The target was an Mss4-like protein from Sordariales.

Target sequence: MSAPYHGSCLCDGVRFTVSSGPMGITECYCGHCRKGSGGNSQIMAVFAGKDVTFESGQDRVATYTFTNTTSGKGKDKTFCKTCGAQLWTVPDAAKSSNLLLIRTSLLDEGLEMKPDNAIFTRTRPAWVPAIEGVENHEAAP

Starting nanobody binder, numbered sequentially: DVQLQASGGGSVQAGGSLRLSCVASQNLLNFYMMGWYRQVPGSQRERVALIILGYIFYAGSVEGRFTISRDNAKNSIYLQMNNLKPEDSAVYYCRAAGYGDYWGQGTQVTVSS

Folding the sequences together gives this model.
Amino acid sequence: MSAPYHGSCLCDGVRFTVSSGPMGITECYCGHCRKGSGGNSQIMAVFAGKDVTFESGQDRVATYTFTNTTSGKGKDKTFCKTCGAQLWTVPDAAKSSNLLLIRTSLLDEGLEMKPDNAIFTRTRPAWVPAIEGVENHEAAP
Amino acid sequence: DVQLQASGGGSVQAGGSLRLSCVASQNLLNFYMMGWYRQVPGSQRERVALIILGYIFYAGSVEGRFTISRDNAKNSIYLQMNNLKPEDSAVYYCRAAGYGDYWGQGTQVTVSS
């Protein structure tokens, strides 16, 4: 996959580009990711946050912060105020990370972004098969 | 280029403890995935404990006995191994993945009954 990558929300009011390739592509089955996506999981491409540039609609973006996470650290979810589409997560609101987790479904290139690992697979629905070739990681009990 | 230096292996009797260390040549914030795998001769490397996006995951066989941690100031990740069993004997490898996927040289752990 080669940069740049192109993203937009559901209503196209927010548009952005990513000037670097992803470090990895993670599928998450935790409850927050299921509720956040409205599906069985979220697939997130891991990027350096410095490489993301808004092309339009930055004023339509809002952040929801929650602190009751498995890691005990706060997490920021960024979304479009108009259409509600979630754009990305900042995994550490305490600034210990330079990472931005962009939902692959918002990227034009996202159809080609197969996850290389899956996390919290203990809460994968029993009827959902694991993706072939993906390294699976169950949560601690 | 990233270098990972693993240490802390050795021989111990069953029920004993060891602490493995892995020092990275770069800031740990450059990696989304880091932790420990182990390998017995003739087998594939298996996951022991990983930190992925700040979340911790253990293999079922070590859960409750092993604890992974990191110290960002020292660019180091650790594996505290308690209540060791002979089946824990293996070469332990640290791993860190970001824009590249890097492995340490390994450190031998031998647990005698």
């Amino acid at each position: 996959m080669s940069a740049p990558y192109h993203g937009s929300c559901l209503c196209d009011g927010v548009r952005f580009t990513v000037s670097s390739g992803p470090m990895g592509i993670t599928e998450c089955y935790c409850g927050h990711c299921r509720k956040g996506s409205g599906g069985n999981s979220q697939i997130m491409a891991v990027f350096a946050g410095k490489d993301v540039t808004f092309e339009s609609g930055q004023d339509r973006v809002a952040t929801y912060t929650f602190t009751n996470t498995t890691s005990g650290k706060g997490k920021d979810k960024t979304f479009c105020k108009t259409c509600g589409a979630q754009l990305w997560t900042v995994p550490d609101a305490a600034k210990s990370s330079n990472l931005l987790l962009i939902r692959t479904s918002l990227l034009d290139e996202g159809l080609e972004m197969k996850p290389d690992n899956a996390i919290f697979t203990r809460t994968r629905p029993a009827w959902v098969p694991a993706i072939e070739g993906v390294e699976n990681h169950e949560a601690a009990p | 280029d990233v270098q990972l230096q693993a240490s802390g292996g050795g021989s111990v009797q069953a029920g004993g403890s060891l602490r493995l260390s892995c020092v990275a040549s770069q800031n740990l914030l450059n990696f989304y995935m880091m932790g420990w795998y182990r390998q017995v001769p003739g087998s594939q490397r298996e996951r022991v404990a990983l930190i992925i996006l700040g979340y911790i995951f253990y293999a079922g066989s070590v859960e409750g006995r092993f604890t992974i941690s990191r110290d960002n100031a020292k660019n180091s990740i650790y594996l505290q191994m308690n209540n060791l069993k002979p089946e824990d004997s293996a070469v332990y490898y640290c791993r860190a993945a970001g824009y590249g996927d890097y492995w340490g040289q390994g450190t031998q752990v031998t647990v005698s009954s």

All structures and binding changes described here were computed predictions, not measurements.

## Variant 1: Y32R

The binder's Y32, in CDR1, rested against target residues M23, G24 and V46. Swapping in arginine was predicted to leave a far weaker binder. No reliable pose emerged, but a flexible, charged side chain probably suited this largely nonpolar patch poorly.

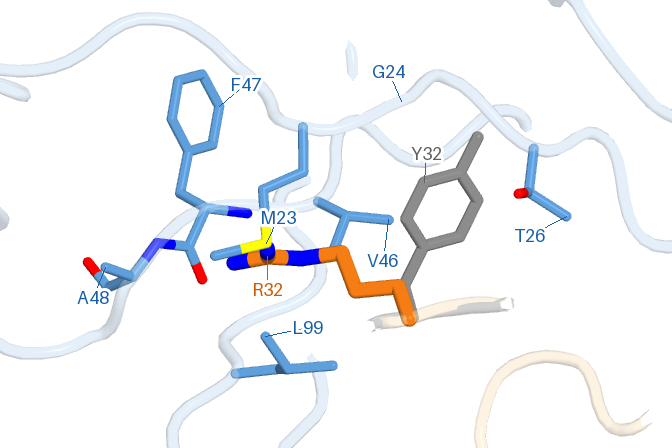
Y32R overlaid on the parent's pose near target M23, G24 and V46, with the old side chain gray, the new one orange and target residues blue. Here and below, any dashes link polar atoms that lie close in one sampled model; the description keeps to bonds found in a majority of the models.

## Variant 2: Y32L

Leucine replaced the same tyrosine beside target M23 and V46. The modelled complex was much less stable than the parent's, and its arrangement was uncertain. Hydrophobicity alone apparently could not substitute for tyrosine.

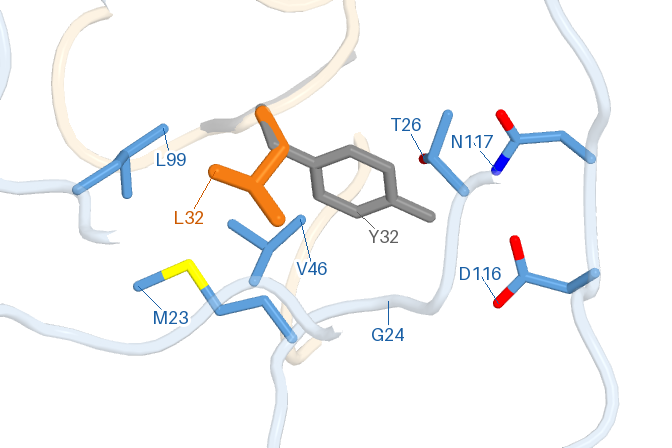
Y32L overlaid on the parent's pose near target M23, T26 and V46.

## Variant 3: M33T/F57N

Binder M33 touched target N117, while F57 in CDR2 lay against target I119, F120, H137 and A139. Predicted binding after M33T/F57N was far worse than the parent's. The binder could not be placed reliably. Losing the ring's nonpolar surface was a plausible cause, although neither edit was tested alone.

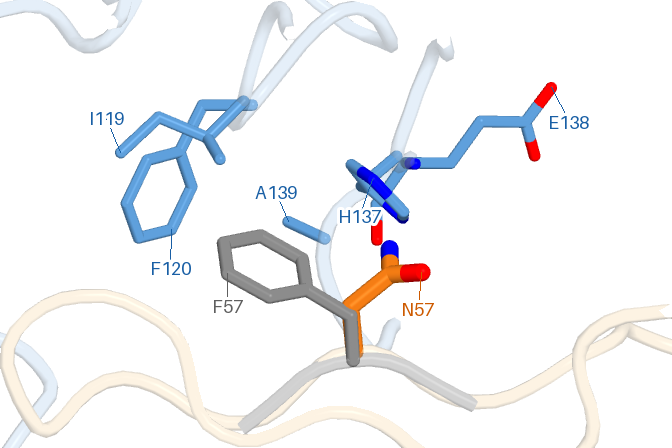
F57N overlaid on the parent's pose near target I119, F120 and H137.

## Variant 4: L53I/G54N/F57P/Y99R

Besides F57, these edits replaced L53, which met target T26, V46 and L101; G54, which had no steady partner; and Y99, which hydrogen-bonded to target S20 and touched M23. The variant was expected to engage much less tightly than the parent. No dependable structure resulted, though proline may have both removed an aromatic contact and distorted CDR2.

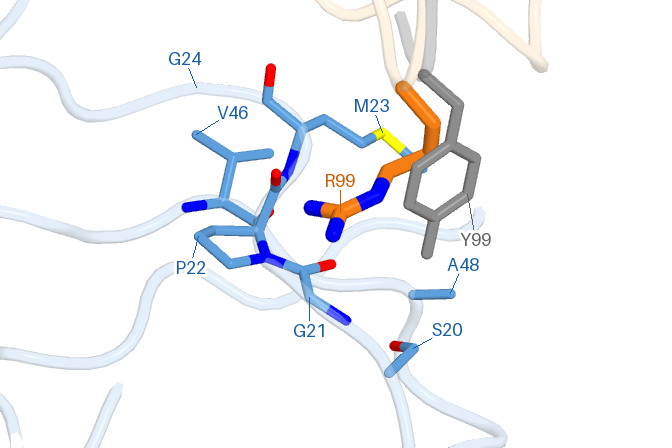
Y99R overlaid on the parent's pose near target S20, G21 and M23.

## Variant 5: M34V/Y55D/Y99R/G100R

Binder Y55 touched target T70 and F120 and hydrogen-bonded to K75. Y99 met target S20 and M23, while the binder's M34 and G100 lacked steady contacts. Once the edits were introduced, the predicted interaction weakened.

The pose shifted. D55 formed a salt bridge with target K75, and R99 bonded to the backbone of target G21, but binder R47 traded its hydrogen bonds to target N136 and H137 for one to A140. The new polar contacts apparently did not repay the losses, which included Y55's packing.

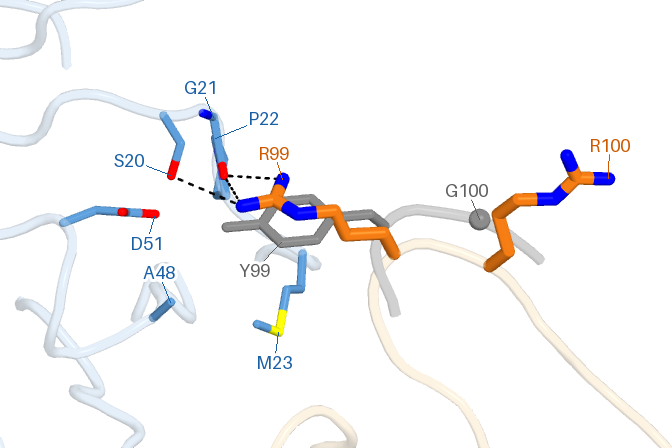
Y99R/G100R near target S20, G21 and M23.

## Variant 6: Y32W/Y55M/I56R/F57Y

These edits altered Y32 at the target's M23 patch, Y55 and F57 around target F120, and I56, which only grazed target A140. With all four, the complex was predicted to be far less stable. Its geometry was unresolved. Larger rings may have fitted poorly, but no single edit could be blamed.

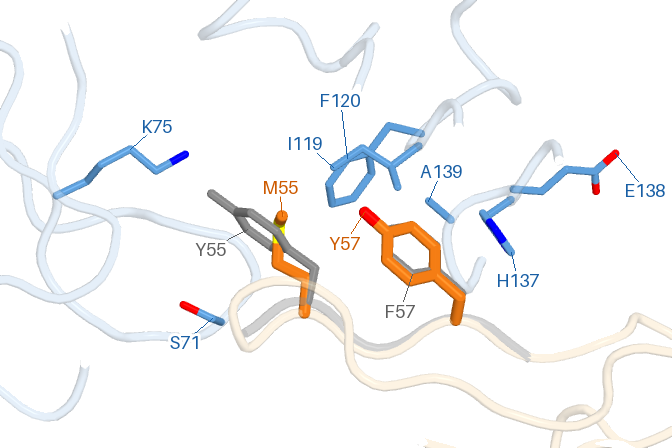
Y55M/F57Y overlaid on the parent's pose near target K75, F120 and H137.

## Variant 7: M33Q/L50N

Binder M33 leaned on target N117, and L50 only brushed target H137. Swapping in two amides gave a stronger predicted binder, which became the parent. Q33 hydrogen-bonded to target E135, N50 settled against target H137, and Y99 gained a bond to the backbone of target G21. Neutral polar side chains probably matched the surface around E135 and H137 better than hydrophobic ones.

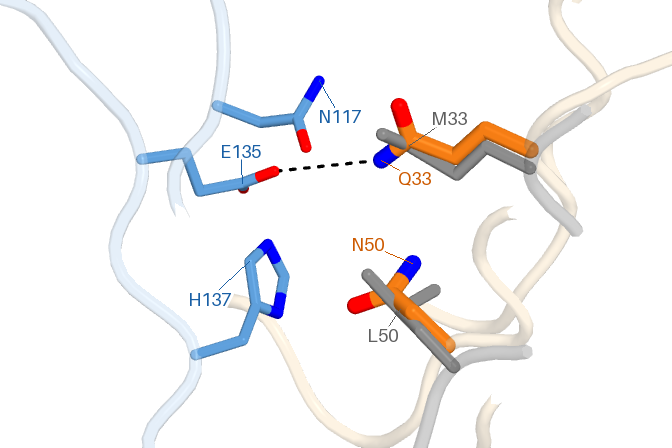
M33Q/L50N near target N117, E135 and H137.

## Variant 8: G54P

The binder's G54 made only glancing contact with target A93. Computed binding after G54P was worse than the parent's. Proline reached target P91, but neighbouring binder L53 lost its packing against target T26, V46 and L101. Restricting the backbone probably pulled that leucine out of position.

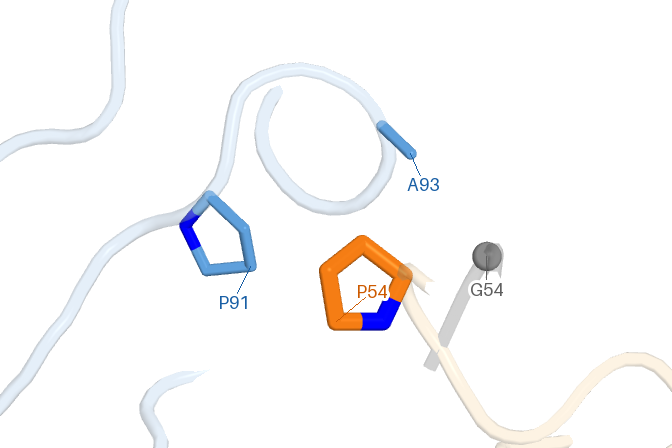
G54P near target P91 and A93.

## Variant 9: D101E

Binder D101, in CDR3, had no steady contact with the target. The binder bearing D101E was predicted to engage more tightly and became the parent. E101 also lacked a partner. Elsewhere, binder E63 gained contact with target A140, and binder R95 lost its salt bridge to target E135. These contacts did not explain the gain.

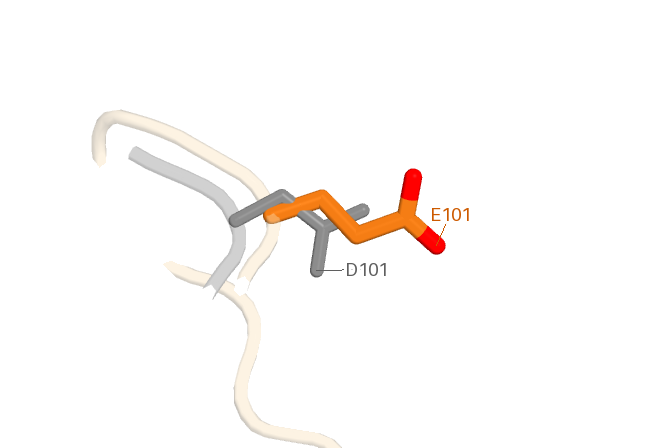
D101E, with no target residue close enough to draw.

## Variant 10: L29Y/Y55R

In this parent, L29 touched target S97, and Y55 lay against target P91 and F120. With both edits introduced, the modelled interaction weakened. Y29 met target S96, while R55 kept contact with target F120 but sat near K75. Repulsion between the positive charges may have contributed, as may the loss of binder R47's bond to the backbone of target N136.

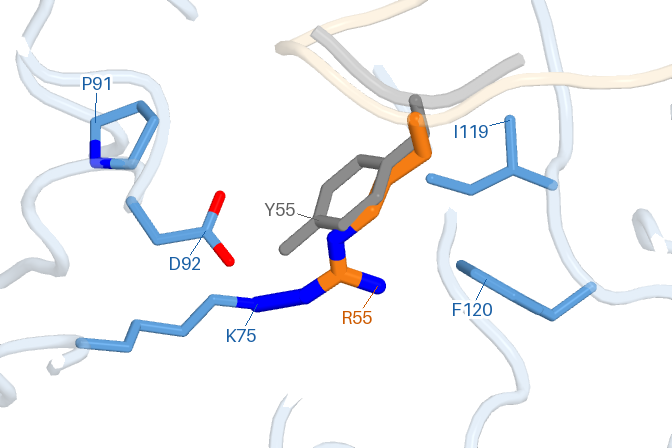
Y55R near target K75, P91 and F120.

## Variant 11: L28I/Y58T/A97R/G98Q

Binder L28, Y58 and A97 had no steady partners, and G98 merely skimmed target M23. With these edits, the complex was predicted to be more stable, and all four were carried forward.

R97 formed a salt bridge with target D116 and a hydrogen bond to the backbone of target M23, against which Q98 also packed. Binder L29, Y32 and Q33 gained hydrogen bonds to target S97, T26 and N117, respectively. Because I28 and T58 made no steady contact, the CDR3 pair was the likelier source of the gain, though it was not tested separately.

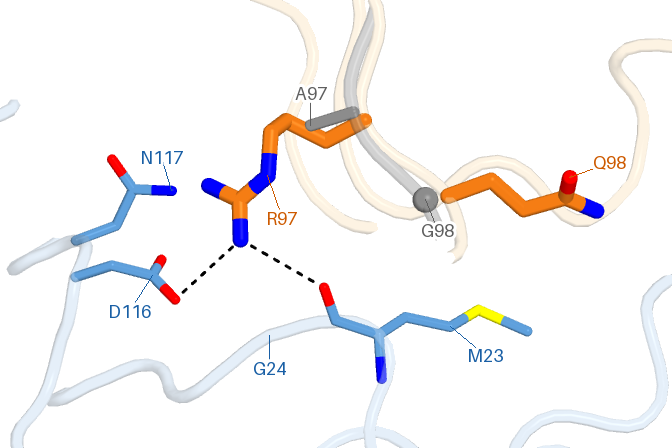
A97R/G98Q near target M23, D116 and N117.

## Variant 12: F57S/R97Y

Binder F57 covered target I119, F120 and H137 through A139, while R97 linked target M23 and D116. Swapping in F57S/R97Y left a much weaker predicted binder. Serine retained only target H137, now with a hydrogen bond, and tyrosine touched target D116 without pairing charges. Losing both broad packing and the salt bridge probably outweighed the new contacts.

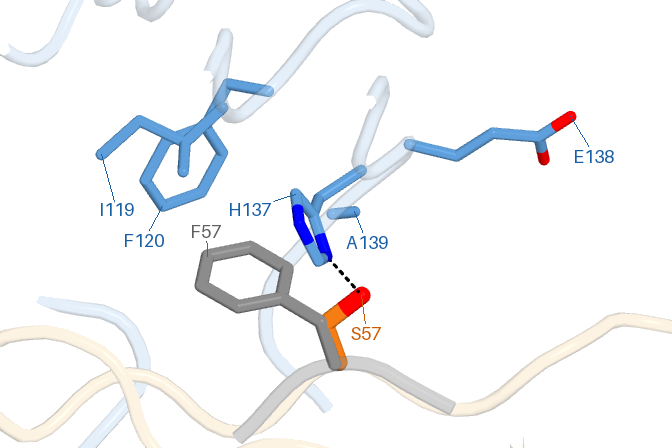
F57S near target I119, F120 and H137.

## Variant 13: Q33R/M34V/N50L/R97V

Binder Q33 bonded to target N117, N50 touched target H137, and R97 held target M23 and D116. Binder M34 had no steady partner. The edited complex was computed to be far less stable than the parent's.

R33 formed salt bridges with target D116 and E135, but L50 and V97 scarcely reached the target, and binder Y37 and R47 stopped packing against E135. The new charge pairs apparently could not offset those losses.

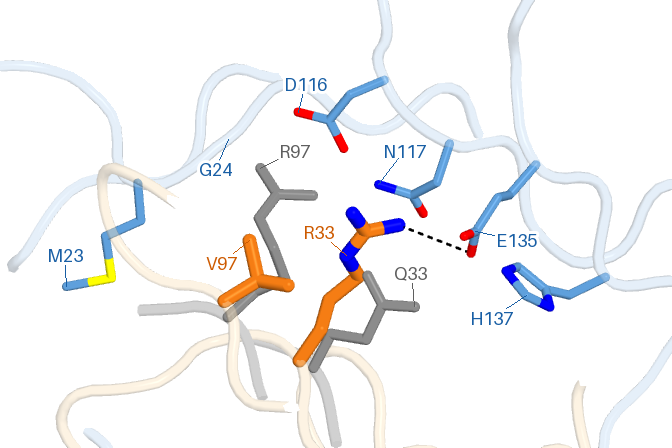
Q33R/R97V near target M23, D116, N117 and E135.

## Variant 14: I52N

The binder's I52 nestled against target N117, I119 and H137. Predicted binding after I52N was far worse than the parent's. Asparagine touched target P141 instead, and binder Y32 and Q33 lost their hydrogen bonds to target T26 and N117. Isoleucine's nonpolar bulk probably helped seat the surrounding interface.

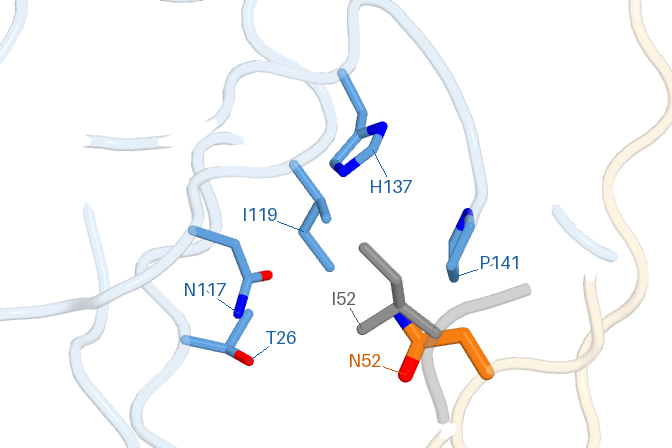
I52N near target N117, I119, H137 and P141.

## Variant 15: L29F/N50D

Binder L29 touched target S96 and bonded through its backbone to S97, while N50 met target H137. The variant was expected to engage less tightly than the parent. F29 kept the backbone bond and D50 still touched H137, but the new carboxylate lay near target E135, which lost packing from binder Y37 and R47. Charge repulsion was a likely contributor.

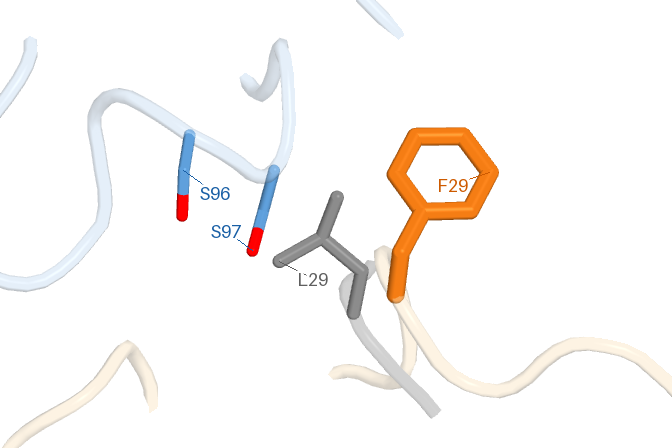
L29F near target S96 and S97.

## Variant 16: N50L/Y99F

Binder N50 and Y99 rested on target H137 and M23, respectively. Once N50L/Y99F was introduced, the predicted interaction weakened sharply. F99 spread across target G21, P22 and M23, but L50 hardly reached target H137. Binder Q33 lost its bond to target N117, and binder Y37 lost its hold on target E135. Leucine may have disturbed this polar network, although the edits' effects were not separated.

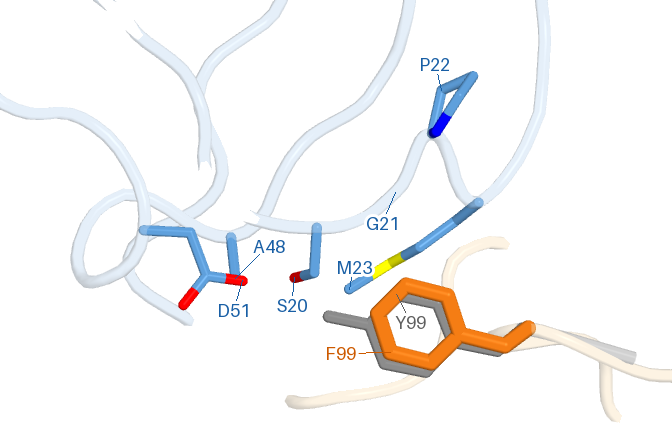
Y99F near target G21, P22 and M23.

## The final design

Variant 11 was the best overall, with far better predicted binding than the starting nanobody. It carried L28I/M33Q/L50N/Y58T/A97R/G98Q/D101E.

Final sequence: DVQLQASGGGSVQAGGSLRLSCVASQNILNFYQMGWYRQVPGSQRERVANIILGYIFTAGSVEGRFTISRDNAKNSIYLQMNNLKPEDSAVYYCRARQYGEYWGQGTQVTVSS

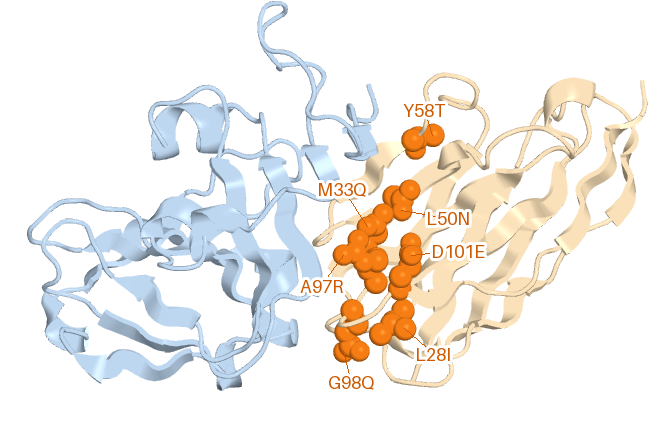
The final complex, with the target pale blue, the binder pale orange and side chains that differ from the start as orange spheres.

The predictions favored keeping the binder's aromatic and aliphatic core: tyrosine at 32 against target M23, G24 and V46, isoleucine at 52 and phenylalanine at 57 around target I119 and H137, and tyrosine at 55 on target F120. Leucine at 53 covered target T26, V46 and L101, apparently helped by glycine at 54.

Around that core, on evidence from combined edits, they favored neutral amides at 33 and 50 near target N117 and H137, arginine at 97 facing target D116, and glutamine at 98 beside target M23. Binder Y37, R47 and R95 engaged target E135 in the final model.

They disfavored small polar replacements in the core, proline at 54, positive charge beside target K75 and negative charge beside target E135. New salt bridges did not improve predicted binding when they came at the cost of established packing.